The target is a probable Fe(2+)-trafficking protein: MKKIYCMKLQKQLEGFDESPFPGPIGQKILKHISKKAWQMWLDRQVMLINEYQLNTFDPKAQTFLKEQMETFLFSKDQEPPPPPGYTETKKNK

The starting binder is a nanobody of 117 residues: QVQLVESGGGLVQSGDSLRLSCTASGRISSFDKLGWYRQAPGKRRELVADIVLGVFLYYADSVKGRFTISRDNTKDTVYLQMNSLKPEDTAVYYCNARNSLSDLDYWGKGTQVTVSS

Here is the predicted structure of the unmutated complex.
Amino acid sequence: MKKIYCMKLQKQLEGFDESPFPGPIGQKILKHISKKAWQMWLDRQVMLINEYQLNTFDPKAQTFLKEQMETFLFSKDQEPPPPPGYTETKKNK
Amino acid sequence: QVQLVESGGGLVQSGDSLRLSCTASGRISSFDKLGWYRQAPGKRRELVADIVLGVFLYYADSVKGRFTISRDNTKDTVYLQMNSLKPEDTAVYYCNARNSLSDLDYWGKGTQVTVSS
Repeated sequence: MKKIYCMKLQKQLEGFDESPFPGPIGQKILKHISKKAWQMWLDRQVMLINEYQLNTFDPKAQTFLKEQMETFLFSKDQEPPPPPGYTETKKNK
Repeated sequence: QVQLVESGGGLVQSGDSLRLSCTASGRISSFDKLGWYRQAPGKRRELVADIVLGVFLYYADSVKGRFTISRDNTKDTVYLQMNSLKPEDTAVYYCNARNSLSDLDYWGKGTQVTVSS
């Protein structure tokens, strides 16, 4: 069991043995983000995809989701901006 | 325990295409990392392509533009479409599935891909 200080939840919680995400942001997650906070991001990712009707094969959607992940896990700002090139639509079709 | 079974390997000529399949005995939607690795004789196993969080696709530089990873959650299957094959693509190709929250990591037994010039 590996405990870390989770920056998102501001307490000691179980972290990861291996990074759950590639690249430099994955190393930051490994060092500072608990499994609990990661599960919260997974749940939020599903909500964002559904709410904005994101096409997950679209590079703009992928960039948006990566930016939202970084903000959710590491930033004080919790309100995501709309995706680039996306117009706000309140309803799924 | 989840089992991963690769198929679709074989002997082909340079320029040919192959499609690898990896079928899981459990739900692939429960894994946050799904990928293909390969190991050529005398070399270390290397990442070929990866799907992370069901959204983020990563490719080794040597296969970008030629290989495409995809998945079908209803069939619990991960695919690797390999186009414009080269002799240097010759390797055993392994399917990998990982759940980072539970530290579960599963590997297939591999399928041989041989590309002759």

Numbering runs sequentially along each chain, not by an antibody scheme. All structures and binding effects here are computed, not measured.

The site combines a target loop, F16 to G23, with a helical surface that includes K35, W38, L42, Q45, Q62 and L65. The binder's CDR2 reaches from the loop's F21 and P22 onto the helices, while its CDR3 meets the target around F16, P20, K35 and W38.

Trial 1 makes two CDR3 swaps, S100P and D105S. S100 rests against the target's F16 and P20, while D105 has no lasting contact. The binder bearing both is predicted to stick to the target better than the starting design, and both are carried forward. P100 keeps the same partners and S105 stays clear, though the binder's L53 loses touch with the target's F21. Proline may stiffen CDR3 against a nonpolar patch, but this trial cannot separate the two swaps.

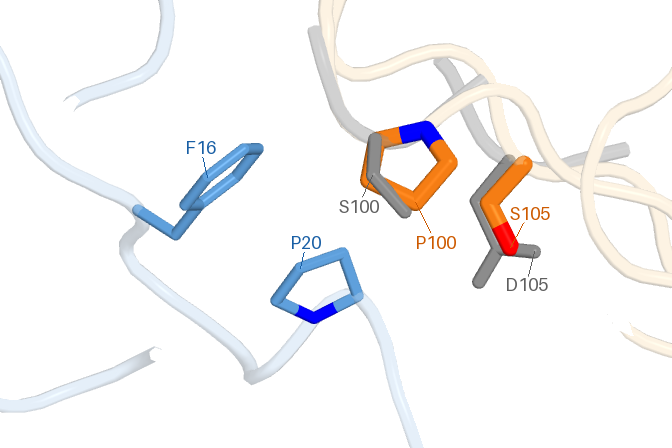
S100P and D105S with the target's F16 and P20, showing old side chains in gray, new ones in orange and target residues in blue. Only one of the repeated predictions is pictured each time, with dashes for its possible hydrogen bonds; some don't hold up in repeat predictions, and the text doesn't count them.

Trial 2 tries L53P in CDR2. L53 nestles against the target's W38, L42 and Q45 and makes a backbone hydrogen bond with Q45. In predicted binding, the variant greatly underperforms the best design so far. No reliable bound arrangement emerges. Proline lacks leucine's reach and restricts the backbone, either of which could undo this contact.

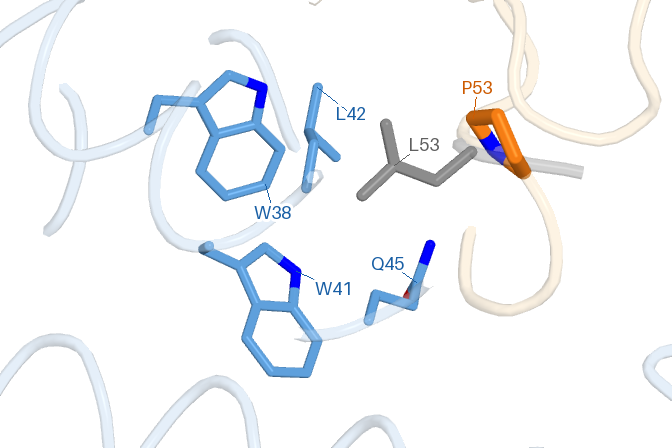
L53P beside the target's W38, W41, L42 and Q45.

Trial 3 pairs S30D with K33R in CDR1. S30 has no steady partner, and K33 lies against the target's P20. Of the variant and the best design so far, the better predicted binder is the variant, so both swaps stay. R33 touches the target's P20 and F21 and hydrogen-bonds to the backbone of S19, while D30 makes no lasting contact. Arginine's flat, hydrogen-donating tip plausibly suits this loop, although D30 may also contribute.

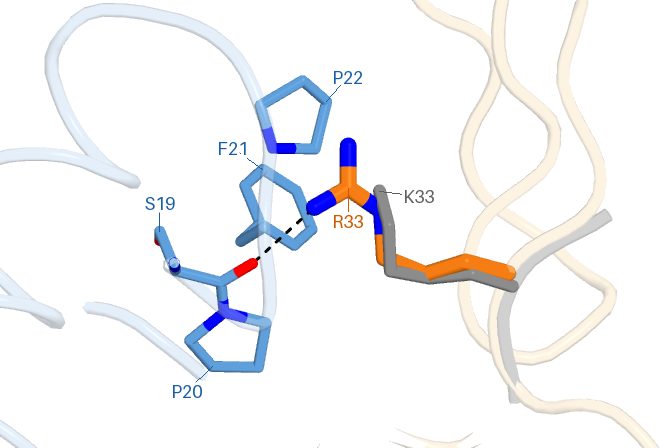
K33R beside the target's S19, P20, F21 and P22.

Trial 4 combines V52I and Y58E in CDR2. V52 touches the target's F21 and P22, and Y58 covers its P22 and G23. In this variant, the binder's modelled hold is weaker. I52 keeps valine's partners, but E58 reaches only P22, and the binder's R33 leaves the target's P20. Aromatic rings sit well against proline, so trading one for a charge may be the cost.

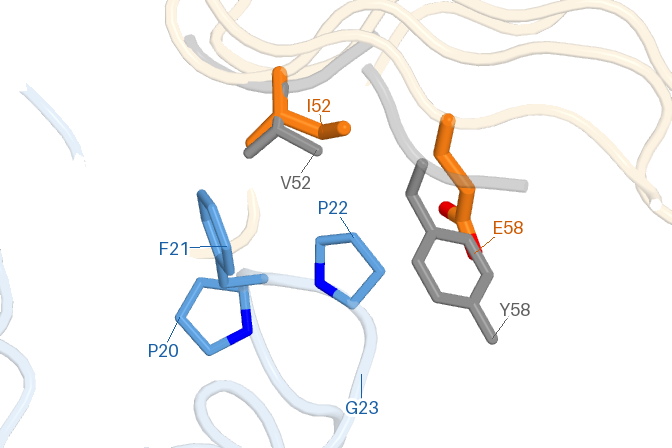
V52I and Y58E along the target's P20 to G23.

Trial 5 introduces L53S and V55H. L53 meets the target's W38, L42 and Q45, and V55 its T56 and L65. The binder bearing these swaps is expected to stick less well than the best design so far. S53 only grazes L42 and Q45, while H55 keeps T56, loses L65 and makes a backbone hydrogen bond with the target's Q62. Serine is probably too small and polar to replace leucine, though histidine may share the blame.

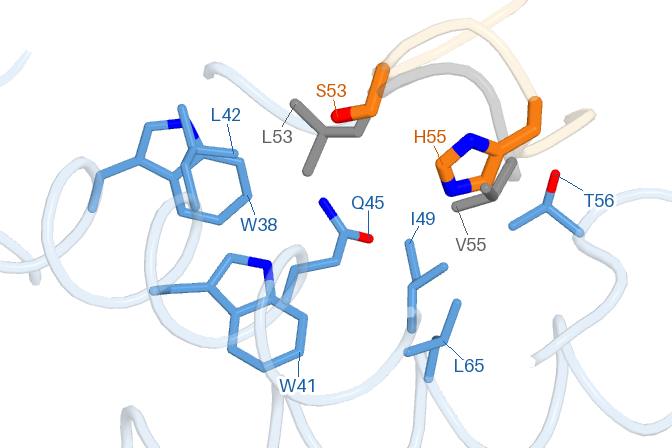
L53S and V55H among the target's W38, L42, Q45, T56 and L65.

Trial 6 alters CDR3 with R98Y and L101D. R98 forms a salt bridge with the target's E18, and L101 sits among its F16, K35, W38 and Q39. The variant's computed binding falls far below that of the best design so far. It cannot be placed confidently on the target. Removing a charge pair and putting a carboxylate beside aromatic rings are both plausible causes.

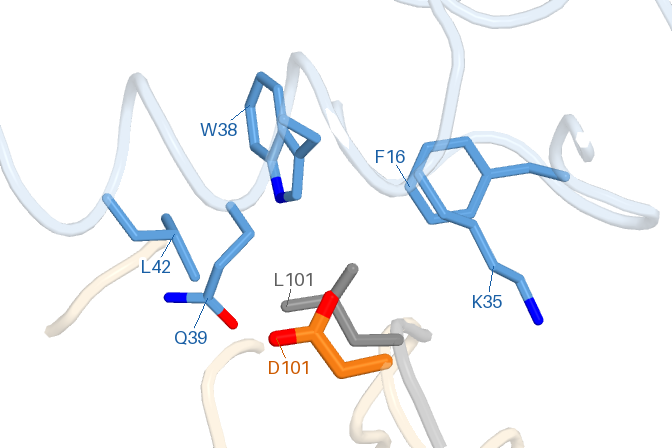
L101D, laid onto the earlier design's pose, near the target's F16, K35, W38 and Q39.

Trial 7 makes the single swap P100F, where proline touches the target's F16 and P20. Of the two designs, the better predicted binder is the best design so far. F100 keeps those partners and adds the target's E18 and S19. Wider contact is not necessarily better contact: proline's compact, rigid ring may matter more than reach.

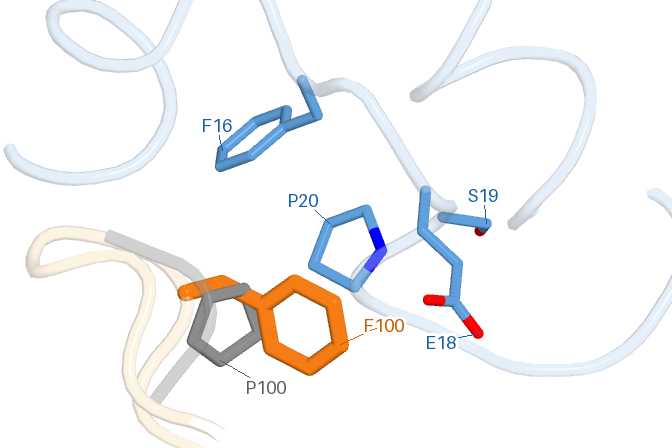
P100F against the target's F16, E18, S19 and P20.

Trial 8 tests R33A. The arginine bonds to the target's S19 backbone and lies on P20 and F21. With alanine, the binder's predicted hold is weaker. A33 makes no steady contact, and the salt bridge between the binder's R98 and the target's E18 also disappears. Because this swap comes alone, it suggests that R33 both grips the loop and supports a nearby interaction.

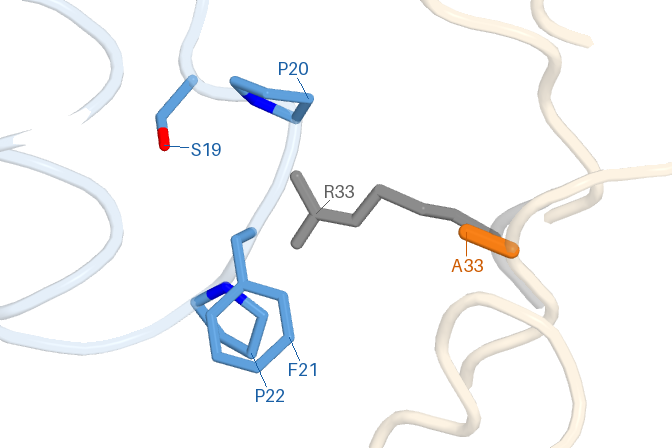
R33A beside the target's S19 to P22.

Trial 9 couples L57Q in CDR2 with P100S. L57 has no regular target contact, while P100 meets the target's F16 and P20. The binder bearing this pair is computed to stick worse than the best design so far. S100 has the same partners and Q57 has none, so contacts do not explain the result. Lost rigidity in CDR3 is possible, as is an indirect effect of Q57.

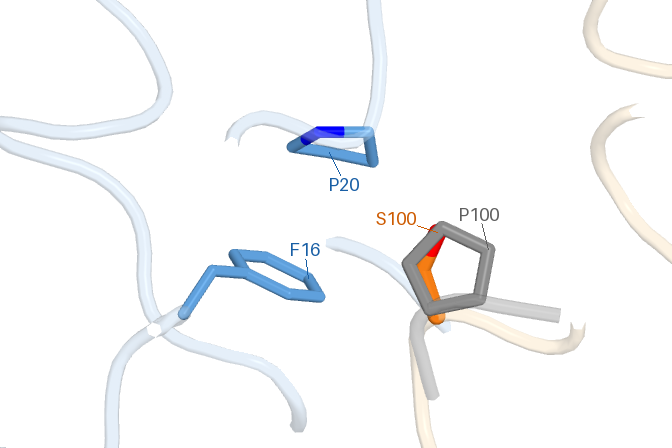
P100S next to the target's F16 and P20.

Trial 10 brings D32I in CDR1 and D50P in CDR2. D32 brushes the target's L42, and D50 rests on its P22. In modelled binding, the variant underperforms the best design so far by a wide margin. Its position on the target is uncertain. Proline might distort the start of CDR2, but the effect of I32 cannot be separated.

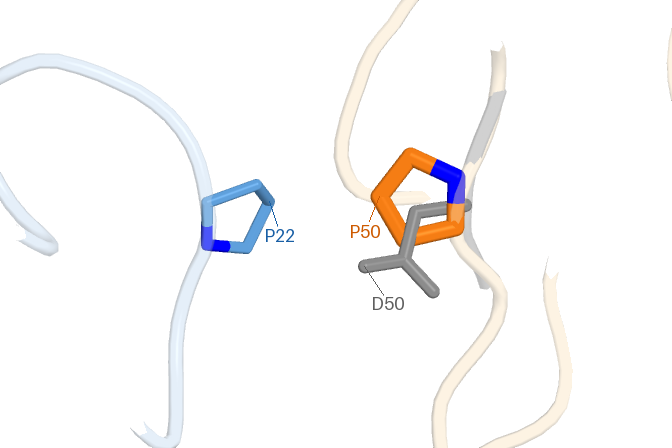
D50P, laid onto the earlier design's pose, near the target's P22.

Trial 11 takes V52I by itself, at the valine touching the target's F21 and P22. Between the variant and the best design so far, the better predicted binder is the variant, and I52 is carried forward. It keeps the same partners, and the binder's framework residue L47 now reaches P22. An extra methylene may snug up this nonpolar patch. The result also points to Y58E as the liability in trial 4.

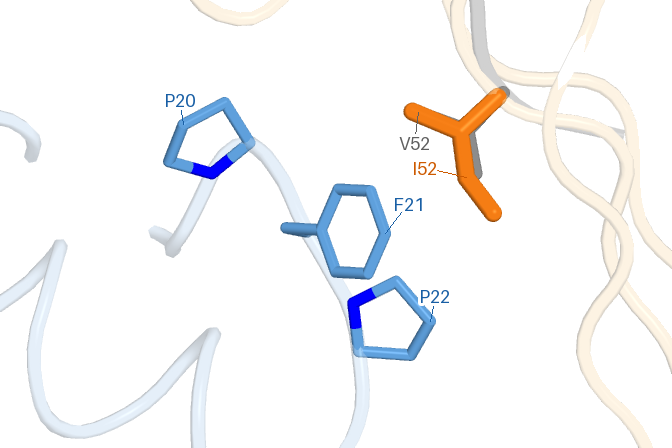
V52I against the target's P20, F21 and P22.

Trial 12 joins L53F and P100N. L53 contacts the target's W38, L42 and Q45, and P100 its F16 and P20. In this variant, the binder's expected hold is much weaker. No dependable complex is found. Phenylalanine may be too bulky beside the helix, and asparagine gives up proline's constraint.

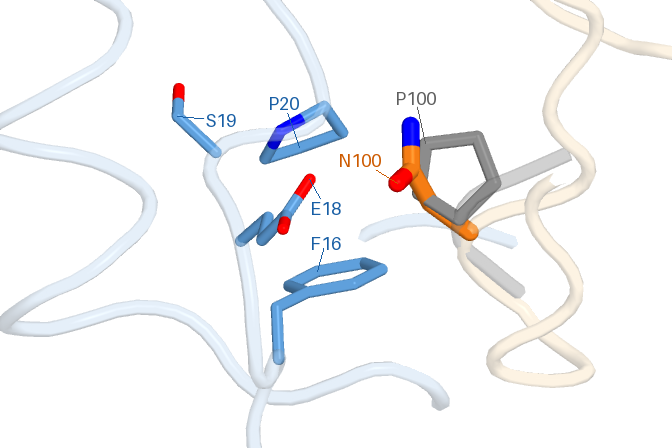
P100N near the target's F16, E18, S19 and P20.

Trial 13 applies Y58H and D103K. Y58 lies on the target's P22, while D103 in CDR3 pairs with the target's K35 but sits near its acidic E14 and D17. The binder bearing both swaps is predicted to stick far worse than the best design so far. K103 forms a salt bridge with D17 in place of the one with K35. H58 still touches P22, but the binder's L47 does not. The original charge pair may be worth more than the new one, or histidine may be a poor substitute for tyrosine.

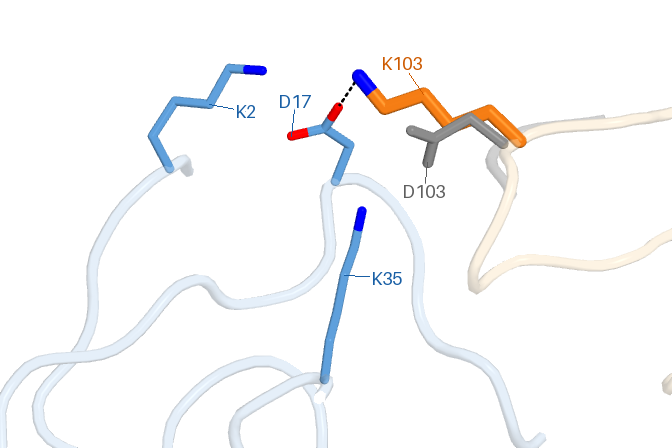
D103K among the target's K2, D17 and K35.

Trial 14 changes CDR3 through P100H and S105N. P100 sits on the target's F16 and P20, and S105 has no steady partner. The variant's computed binding trails the best design so far by a long way. H100 adds contact with the target's E18 and a hydrogen bond to its S19 backbone, and N105 skims E18. Elsewhere, the binder's R33, L47 and V55 each lose an interaction, so the swaps may disturb the wider fit.

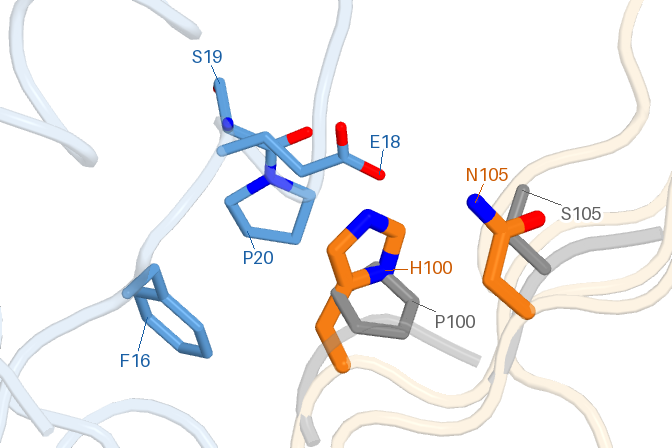
P100H and S105N with the target's F16, E18, S19 and P20.

Trial 15 places D50F and L53F in CDR2. D50 now only brushes the target's P22, while L53 engages its W38, L42 and Q45. Of the two designs, the best design so far is much the better predicted binder. The variant has no trustworthy placement. Crowding by the new rings is a reasonable guess, though neither swap is isolated.

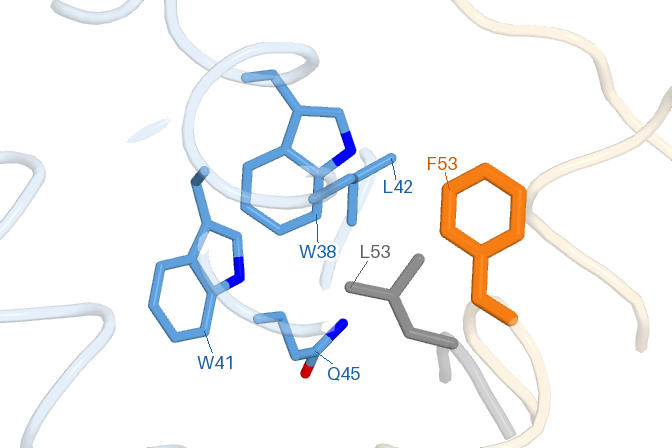
L53F beside the target's W38, W41, L42 and Q45.

Trial 16 pairs D32E with I52V. D32 grazes the target's L42, and I52 touches its F21 and P22. In this variant, the binder's modelled hold is about unchanged, and the swaps are not kept. E32 has no steady contact, and V52 keeps the same partners. The binder's L47 leaves P22, while its L101 gains the target's L42 and loses a backbone hydrogen bond with K35. E32 might offset the loss of isoleucine, but the contacts do not settle this.

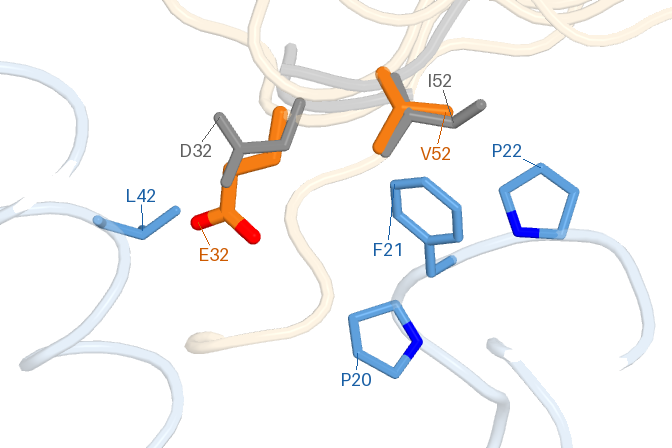
I52V and D32E with the target's P20, F21, P22 and L42.

Trial 17 makes the neighbouring swaps V55Q and F56V. V55 touches the target's T56 and has a backbone hydrogen bond with Q62, and the binder's F56 lies against the target's F21, L65 and K66. The binder bearing them is expected to stick far less well than the best design so far. Q55 retains only T56, V56 scarcely reaches Q62, and the binder shifts, so that its L53 no longer rests on the target's W38 and Q45. The lost ring may have braced CDR2, though Q55 could also contribute.

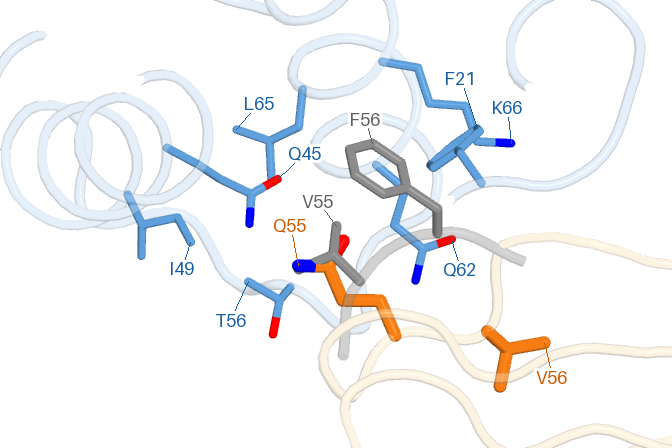
V55Q and F56V among the target's F21, T56, Q62, L65 and K66.

Trial 18 combines R33M and L101Y. R33 engages the target's S19, P20 and F21, and L101 its F16, K35 and W38. In predicted binding, the variant heavily underperforms the best design so far. M33 keeps only P20, and Y101 only K35. Methionine cannot donate arginine's hydrogen bond, and tyrosine may not fit where leucine does.

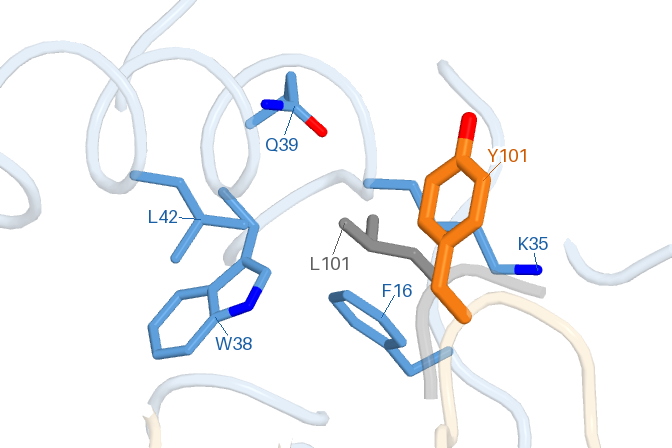
L101Y near the target's F16, K35, W38, Q39 and L42.

The overall best design comes from trial 11 and carries S30D, K33R, V52I, S100P and D105S. It is predicted to bind far better than the start, with a confidently modelled interface. Its sequence is: QVQLVESGGGLVQSGDSLRLSCTASGRISDFDRLGWYRQAPGKRRELVADIILGVFLYYADSVKGRFTISRDNTKDTVYLQMNSLKPEDTAVYYCNARNPLSDLSYWGKGTQVTVSS

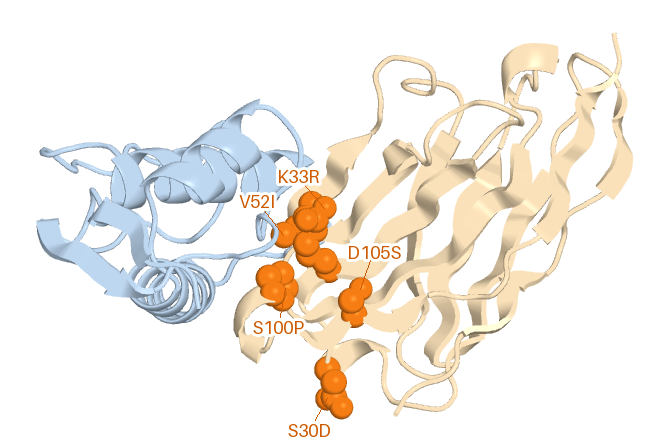
The final complex, with the target in pale blue, the binder in pale orange and side chains that differ from the start as orange spheres.

Along the target's F16 to P22 loop, the predictions favor a binder with arginine at 33 for backbone hydrogen bonding, isoleucine at 52 for a close nonpolar fit and compact proline at 100. Single swaps support each choice. Against the helices, they favor leucine at binder position 53. On the less direct evidence of paired swaps, they also favor keeping the binder's nonpolar V55 and L101, its aromatic F56 and Y58, and its R98 and D103 opposite the target's E18 and K35.

They disfavor proline at the CDR2 positions tried, polar or aromatic replacements for L53 and L101, and larger residues at 100, even those that touch more of the target.